The target was a cystatin domain-containing protein from Paramecium, possibly a single domain of a longer chain. Its site was made up chiefly of the N-terminal segment, two loops and the adjoining strands.

Target sequence: MGGWAVVEVDQSHHQVLAVVHHGINQHLGSHHQTFKIIEVRHQVVAGTNYQFILETEDHKRIQVKVFEPLPHTNQPAHVTAAVYL

The starting design was a helical minibinder of 69 residues: SRAEQLATLREIKEPTIDYLKNSKEPEAPELLKIFKEQMKLFLTSKSPYMARKYLNFMVKLYQNILAAQ

Modelled complex:
């Protein structure tokens, strides 16, 4: 298992968040409209684990963990954990 | 472009393979297998969208290796 890498935010991270937007709100029990990326880290496994630090529209900070399966599986990313900081 | 993608692969291929072959991390053999499978999928893909996804995964693994060093 490769170590975690803090990476520059790019379009692929925004695409992941678009896919998991509903899942974040489900885990938090919330209805946030937007999530601004403060920091993202990834770890390659059989797929990709992400850890996001996000800021909501009402200026709260959350940590979200996401798993993205391997590309050829064509399976969507999903939230594995979300908490307010 | 396809040419830029191939240049990226040429840059990351040997460092990634060499690291994983010599690694004592228990995950290294599986990650090496996955890297080679993603490379085969990238090289044979007829979908520009899927080719980009395969290459992006390979780049992420390379970035994790750099961070471990």
């Amino acid at each position: 298992m490769g170590g975690w890498a803090v990476v520059e935010v790019d379009q692929s991270h925004h695409q992941v968040l678009a896919v998991v937007h509903h899942g974040i709100n489900q885990h938090l029990g919330s209805h946030h409209q937007t999530f601004k990326i403060i920091e993202v880290r990834h770890q390659v496994v059989a797929g990709t684990n992400y850890q996001f630090i996000l800021e909501t529209e009402d200026h709260k900070r959350i940590q979200v963990k996401v798993f993205e399966p391997l590309p050829h599986t064509n399976q969507p990313a999903h939230v594995t954990a979300a908490v307010y900081l | 472009s396809r040419a830029e993608q191939l240049a990226t692969l040429r840059e990351i291929k040997e460092p990634t393979i060499d690291y994983l072959k010599n690694s004592k991390e228990p995950e290294a053999p599986e990650l090496l297998k996955i890297f080679k499978e993603q490379m085969k999928l990238f090289l044979t893909s007829k979908s520009p969208y899927m080719a980009r996804k395969y290459l992006n995964f390979m780049v992420k693994l390379y970035q994790n290796i750099l961070a471990a060093q």

All structures and binding effects described here were model predictions, and experiments might show something different.

At the start, the binder's second helix ran from target Met1 past Val45 and Ala46 to His72. Its third helix set Phe57 among target Val44, Gly47, Leu70 and Pro71, while binder Lys60 and Asn64 hydrogen-bonded to the backbone of the target strand carrying His42 and Val44. Each step was made on, and compared with, the best design so far, called the working design.

With arginine in place of Glu30, the binder was predicted to hold the target about as tightly. Either side chain at this second-helix position only grazed target Ala46, which probably explained why reversing the charge mattered so little. Glu30 stayed.

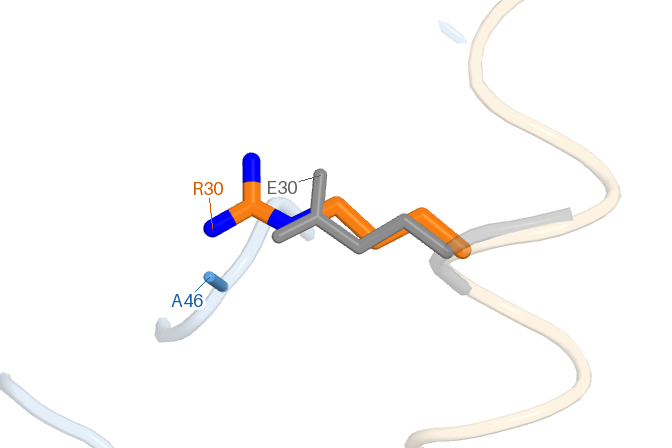
Arginine (orange) in place of binder Glu30 (gray), beside target Ala46 (blue). Throughout, dashed lines are the polar contacts of just the one model drawn; the text follows the consensus of the predictions, so the two can differ.

Alanine in place of Glu27, together with tyrosine in place of Lys60, made the modelled binder stick far less tightly. Glu27 had rested on target Met1, while Lys60 had engaged target His42, hydrogen-bonded to Tyr50 and formed a salt bridge with Glu68. The variant could not be placed reliably on the target and was dropped. Losing the lysine's polar network was a plausible cause, though neither substitution was tested alone.

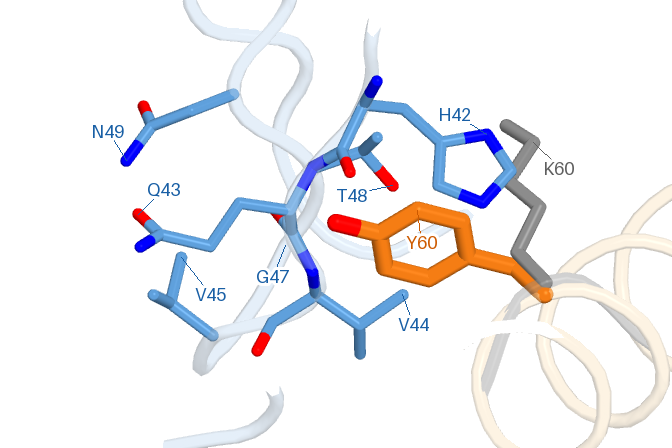
Tyrosine in place of binder Lys60, overlaid on the earlier design's pose, near target His42, Val44 and Thr48.

Introducing tryptophan in place of Phe57 and phenylalanine in place of Leu61 brought a decline in predicted binding. The tryptophan gained a hydrogen bond to the backbone of target Gly47 but left Pro71, and the new phenylalanine reached target Met1 as well as Val44. Binder Asn64 also gained a bond to target His42. Two enlarged neighbours on the third helix may have fitted poorly together, but the contacts gave no clear explanation. The pair was set aside.

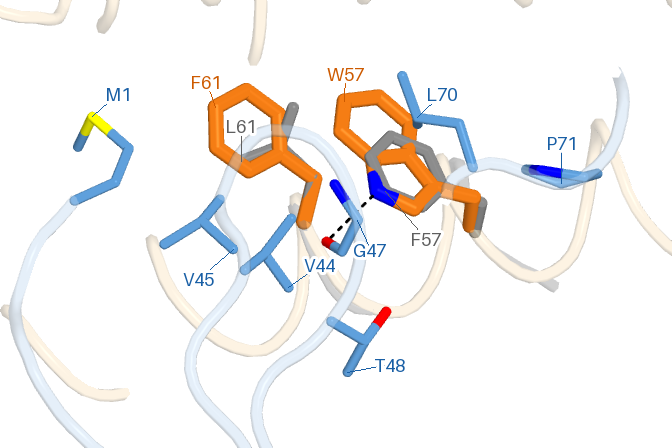
Tryptophan and phenylalanine in place of binder Phe57 and Leu61, with target Met1, Val44, Gly47 and Pro71.

Once glycine stood in place of Ala28, the computed interaction was essentially preserved. Both residues, early in the second helix, merely brushed target Met1. A new hydrogen bond from binder Glu25 to the backbone of target Gly2 brought no evident benefit, and the working design kept its alanine.

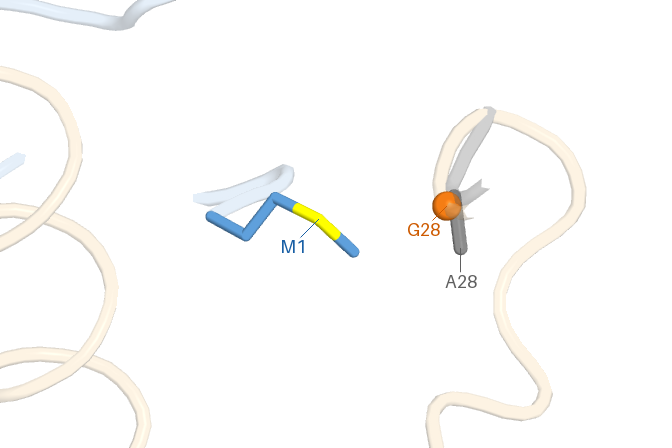
Glycine in place of binder Ala28, near target Met1.

With glutamate in place of Gln63, the binder appeared in the model to bind less tightly. The glutamate still lay against target His42 and even hydrogen-bonded to it, but binder Lys60, a turn back along the third helix, lost its backbone hydrogen bond with that histidine. The exchange seemed a poor one, and Gln63 remained.

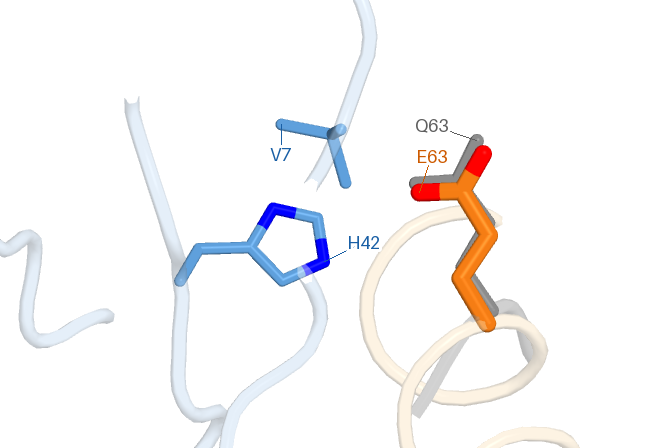
Glutamate in place of binder Gln63, with target Val7 and His42.

Asparagine in place of Gln63 loosened the predicted hold on the target. One methylene shorter, it no longer settled on target His42. Backbone hydrogen bonds linking binder Lys60 to target His42, and binder Asn64 to target Gly3 and His42, also went, although binder Glu27 gained one to target Gly2. Glutamine's length apparently helped seat this end of the helix, and it was retained.

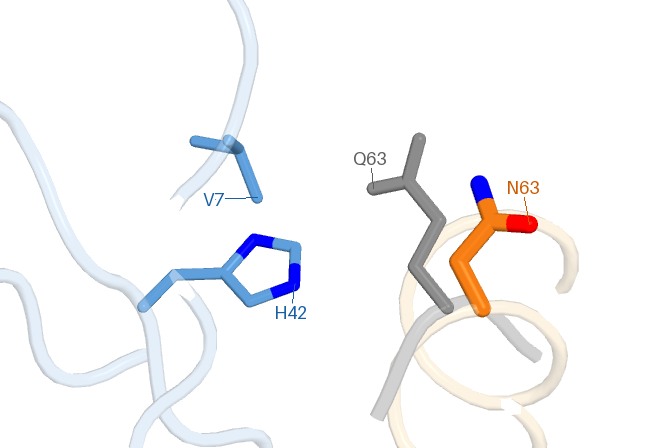
Asparagine in place of binder Gln63, with target Val7 and His42.

Putting leucine in place of Phe57 produced a steep decline in computed binding. The ring had spanned target Val44, Gly47, Leu70 and Pro71, whereas leucine reached only Leu70. Binder Ile34 also came away from target Leu70, and binder Asn64 stopped packing against target Val44. Bridging the two target loops seemed to require a broad ring as well as hydrophobicity, and leucine was discarded.

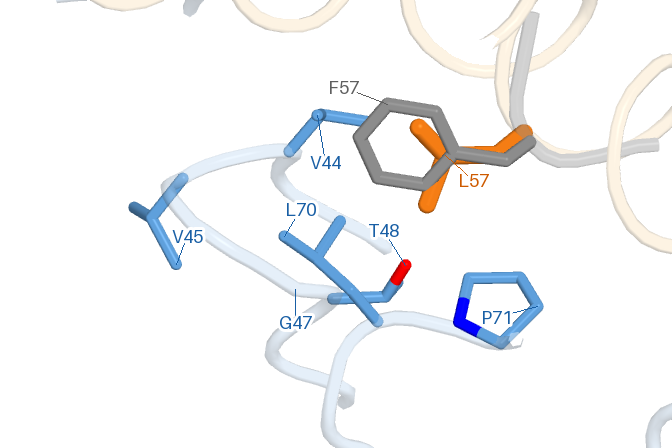
Leucine in place of binder Phe57, among target Val44, Gly47, Leu70 and Pro71.

Once lysine was in place of Leu31 and glutamine in place of Leu41, the modelled interaction was badly undermined. These second-helix leucines had covered target Met1 and Val45 at one end and His72 at the other. The lysine only skimmed target Val44, the glutamine found no lasting partner, and binder Ile34 lost target Leu70. Stripping away nonpolar packing probably did the damage, though the blame could not be divided. Neither substitution was kept.

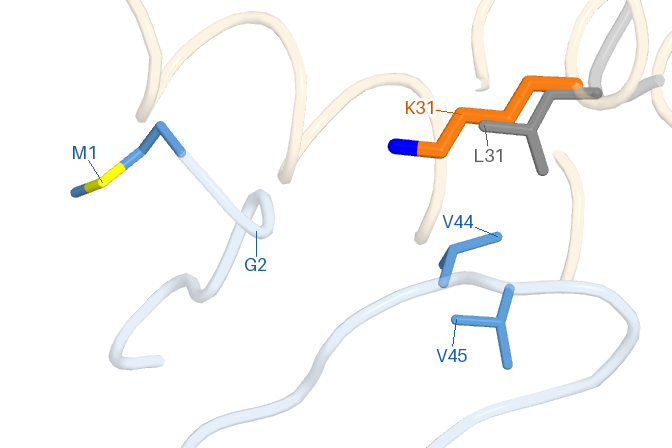
Lysine in place of binder Leu31, with target Met1, Gly2, Val44 and Val45.

Introducing phenylalanine in place of Ile34 lowered predicted binding. From the middle of the second helix, the ring met target Ala46 and Leu70 just as isoleucine had, and binder Gln38 picked up contact with target Pro71. The contacts did not account for the loss. Ile34 stayed.

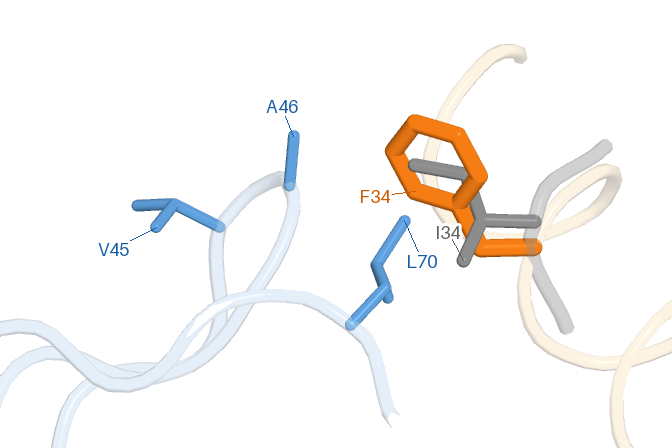
Phenylalanine in place of binder Ile34, beside target Val45, Ala46 and Leu70.

With tyrosine in place of Leu41 and tryptophan in place of Phe57, the binder was predicted to bind more tightly. Tyr41 lay against target His72, as leucine had. Trp57 kept all the old ring's partners, this time including target Pro71, and donated a hydrogen bond to the backbone of target Gly47, while binder Asn64 lost its bond to target Gly3. Since the same tryptophan had fared worse alongside binder Phe61, its companion evidently mattered, and neither substitution could take sole credit. Both entered the working design.

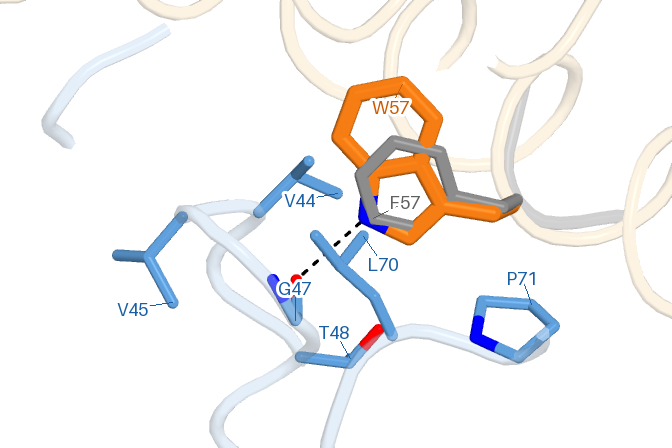
Tryptophan in place of binder Phe57, among target Val44, Gly47, Leu70 and Pro71.

Put simply, valine in place of Trp57 made the modelled binder stick far less tightly. Valine touched target Leu70 and Pro71 but gave up Val44 and Gly47, hydrogen bond included. Contacts changed along the second helix too: binder Leu31 traded target Val45 for Val44, binder Ile34 left target Leu70, and binder Gln38 lost its bond to target His72. As with leucine, an aliphatic side chain seemed unable to span the site, so Trp57 stayed.

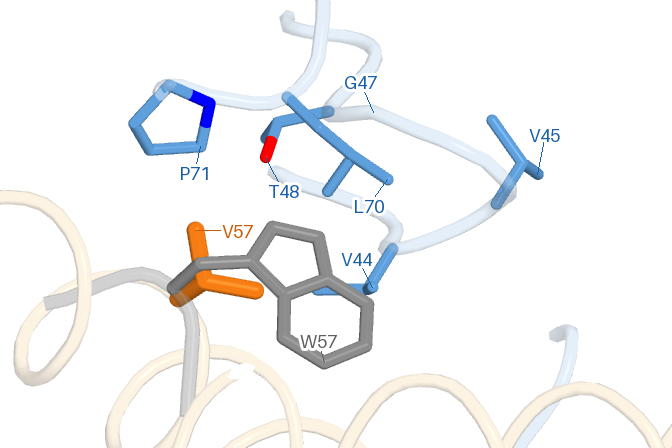
Valine in place of binder Trp57, among target Val44, Gly47, Leu70 and Pro71.

Bringing in arginine in place of Gln38 caused a large drop in predicted binding. The glutamine had hydrogen-bonded to target His72 from the second helix, and the variant had no dependable bound arrangement to inspect. A longer, positively charged side chain may have been hard to accommodate beside that histidine. The working design was unchanged.

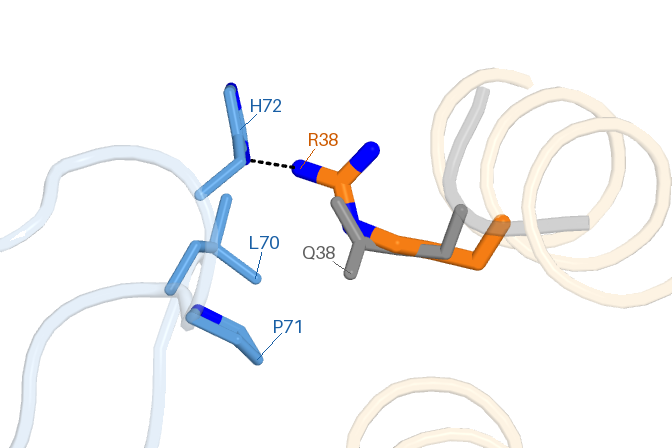
Arginine in place of binder Gln38, with target Leu70, Pro71 and His72.

Once glutamate was in place of Leu61, the computed interaction was severely weakened. In the working design this leucine lay against both Met1 and Val44 of the target. Glutamate kept only Val44, and binder Asn64 lost its hydrogen bonds to the backbone of target His42 and Val44. A carboxylate is costly to strip of water, and on this nonpolar patch it probably unsettled the neighbouring bonds as well. It was not adopted.

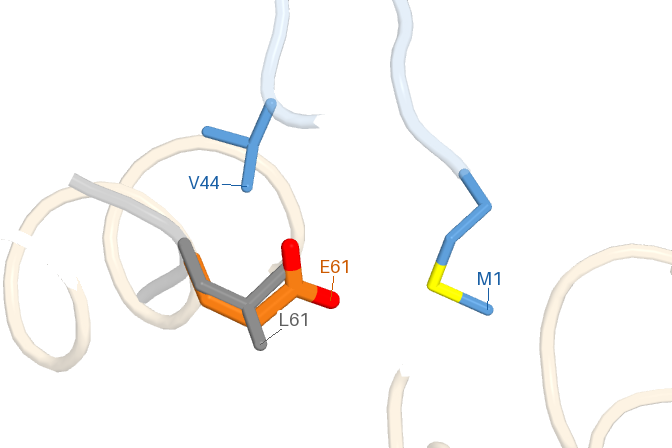
Glutamate in place of binder Leu61, with target Met1 and Val44.

With valine in place of Tyr54 and lysine in place of Gln63, the binder was expected to bind far less tightly. Tyr54, on the third helix, had covered target Pro71 and His72, whereas valine scarcely reached the proline. The lysine let go of target His42, and binder Asn64 lost its bond to that residue's backbone. Either substitution could have contributed, and both were dropped.

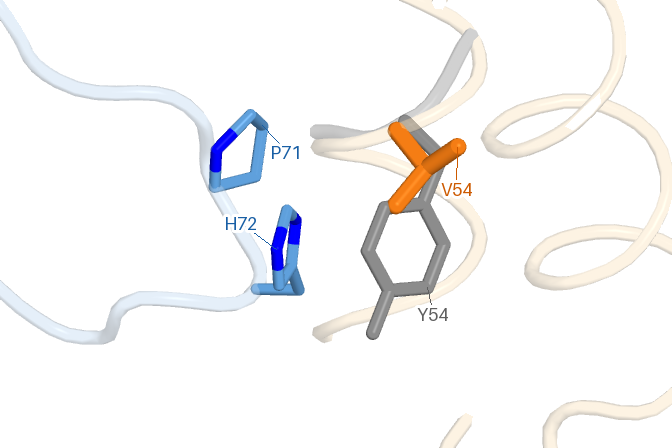
Valine in place of binder Tyr54, beside target Pro71 and His72.

Tyrosine in place of Lys53 made the predicted grip much weaker. Both side chains leaned on target Pro71 from the third helix, so the contacts left this large effect unexplained. The working design kept Lys53.

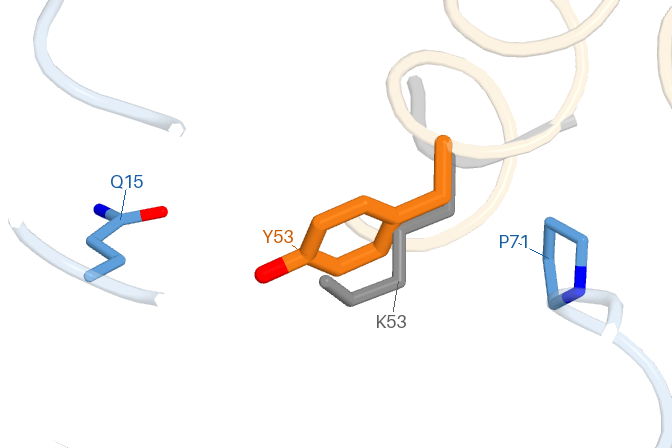
Tyrosine in place of binder Lys53, with target Gln15 and Pro71.

Introducing tyrosine in place of Trp57 gave an improvement in computed binding. The ring still spanned target Val44, Gly47, Leu70 and Pro71, but its hydrogen bond went to the backbone of target Val45 instead of Gly47. Tyrosine plausibly combined enough aromatic surface with a better-placed donor. This step was carried forward.

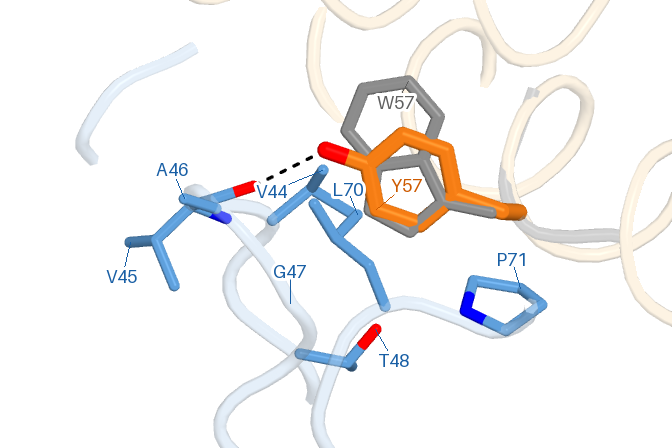
Tyrosine in place of binder Trp57, among target Val44, Val45, Gly47, Leu70 and Pro71.

Once arginine stood in place of Asn56, the modelled interaction was strengthened. The asparagine, on the third helix, had made no consistent contact with the target. Arginine formed a salt bridge with target Asp10, lay against Ser12 and hydrogen-bonded to both Ser12 and His13. Its length and charged tip apparently recruited a polar patch beyond the shorter residue's reach, and Arg56 joined the working design.

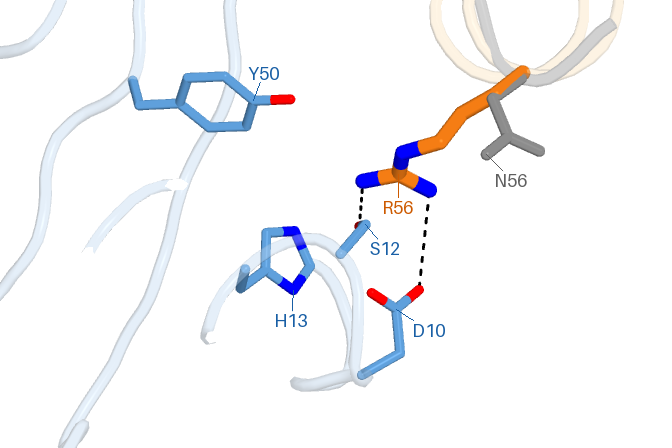
Arginine in place of binder Asn56, with target Asp10, Ser12, His13 and Tyr50.

With arginine in place of Gln63, the binder was predicted to bind less tightly. Arginine did not stay on target His42, binder Lys60 and Asn64 both lost their backbone hydrogen bonds with that residue, and binder Ala67 left target Ala5. A new contact between binder Met50 and target Pro71 evidently did not compensate. Gln63 was kept; every replacement tried there had coincided with the loss of backbone bonding at target His42.

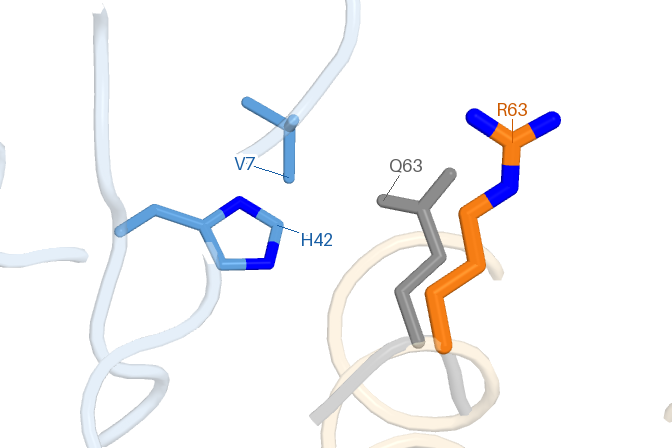
Arginine in place of binder Gln63, with target Val7 and His42.

Aspartate in place of Leu31 made the modelled binder stick far less tightly. Packing against target Met1 and Val45 gave way to a hydrogen bond to the Met1 backbone. Binder Tyr57 switched its bond from target Val45 to Gly47, and binder Arg56 lost target His13, although binder Asn64 gained contacts with target Met1 and His42. In keeping with the earlier variant carrying lysine here, charge seemed ill suited to this nonpolar spot, and Leu31 stayed.

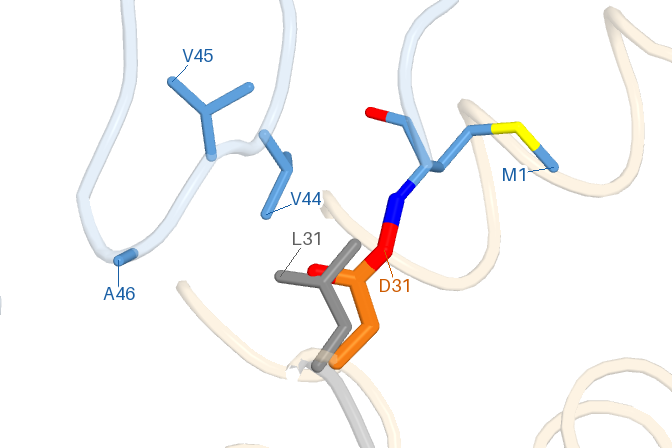
Aspartate in place of binder Leu31, with target Met1, Val44, Val45 and Ala46.

The best design overall carried tyrosine in place of Leu41, arginine in place of Asn56 and tyrosine in place of Phe57. It was predicted to bind far better than the starting design, with a confidently modelled interface.

Final sequence: SRAEQLATLREIKEPTIDYLKNSKEPEAPELLKIFKEQMKYFLTSKSPYMARKYLRYMVKLYQNILAAQ

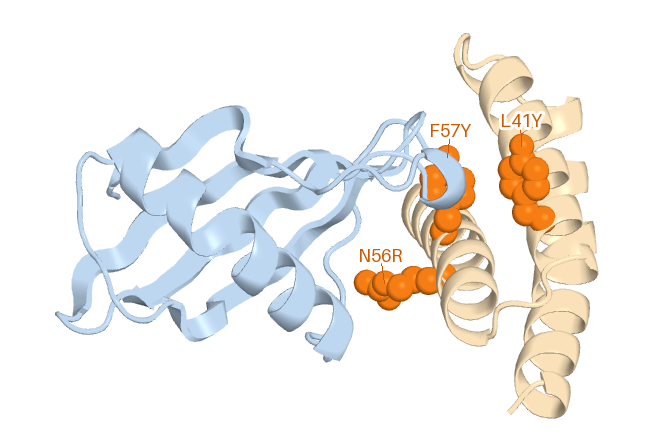
The whole final complex, with the target pale blue, the binder pale orange and the side chains that differ from the start as orange spheres.

At the centre of the interface, the predictions favored an aromatic ring at binder position 57 bridging the two target loops, best of all a tyrosine bonded to the backbone of target Val45. Around it they favored aliphatic binder residues, Leu31, Ile34 and Leu61, over the nonpolar surface formed by target Met1, Val44, Val45, Ala46 and Leu70. Target Pro71 and His72 were best met by binder Gln38, Lys53, Tyr54 and Tyr41, although the last two positions were only varied in pairs.

On the polar side, the predictions favored arginine at binder position 56, reaching target Asp10, Ser12 and His13, and glutamine at 63, against target His42. The best design also preserved binder Lys60, paired with target Glu68, and binder Asn64, bonded to the target strand's backbone. The things to avoid were charge at binder positions 31 or 61, a smaller aliphatic residue at 57, phenylalanine at 34, arginine at 38, tyrosine at 53 and any of the tested replacements for Gln63. An extra hydrogen bond was no guarantee of better predicted binding, and the gains came where new polar contacts left the central packing intact.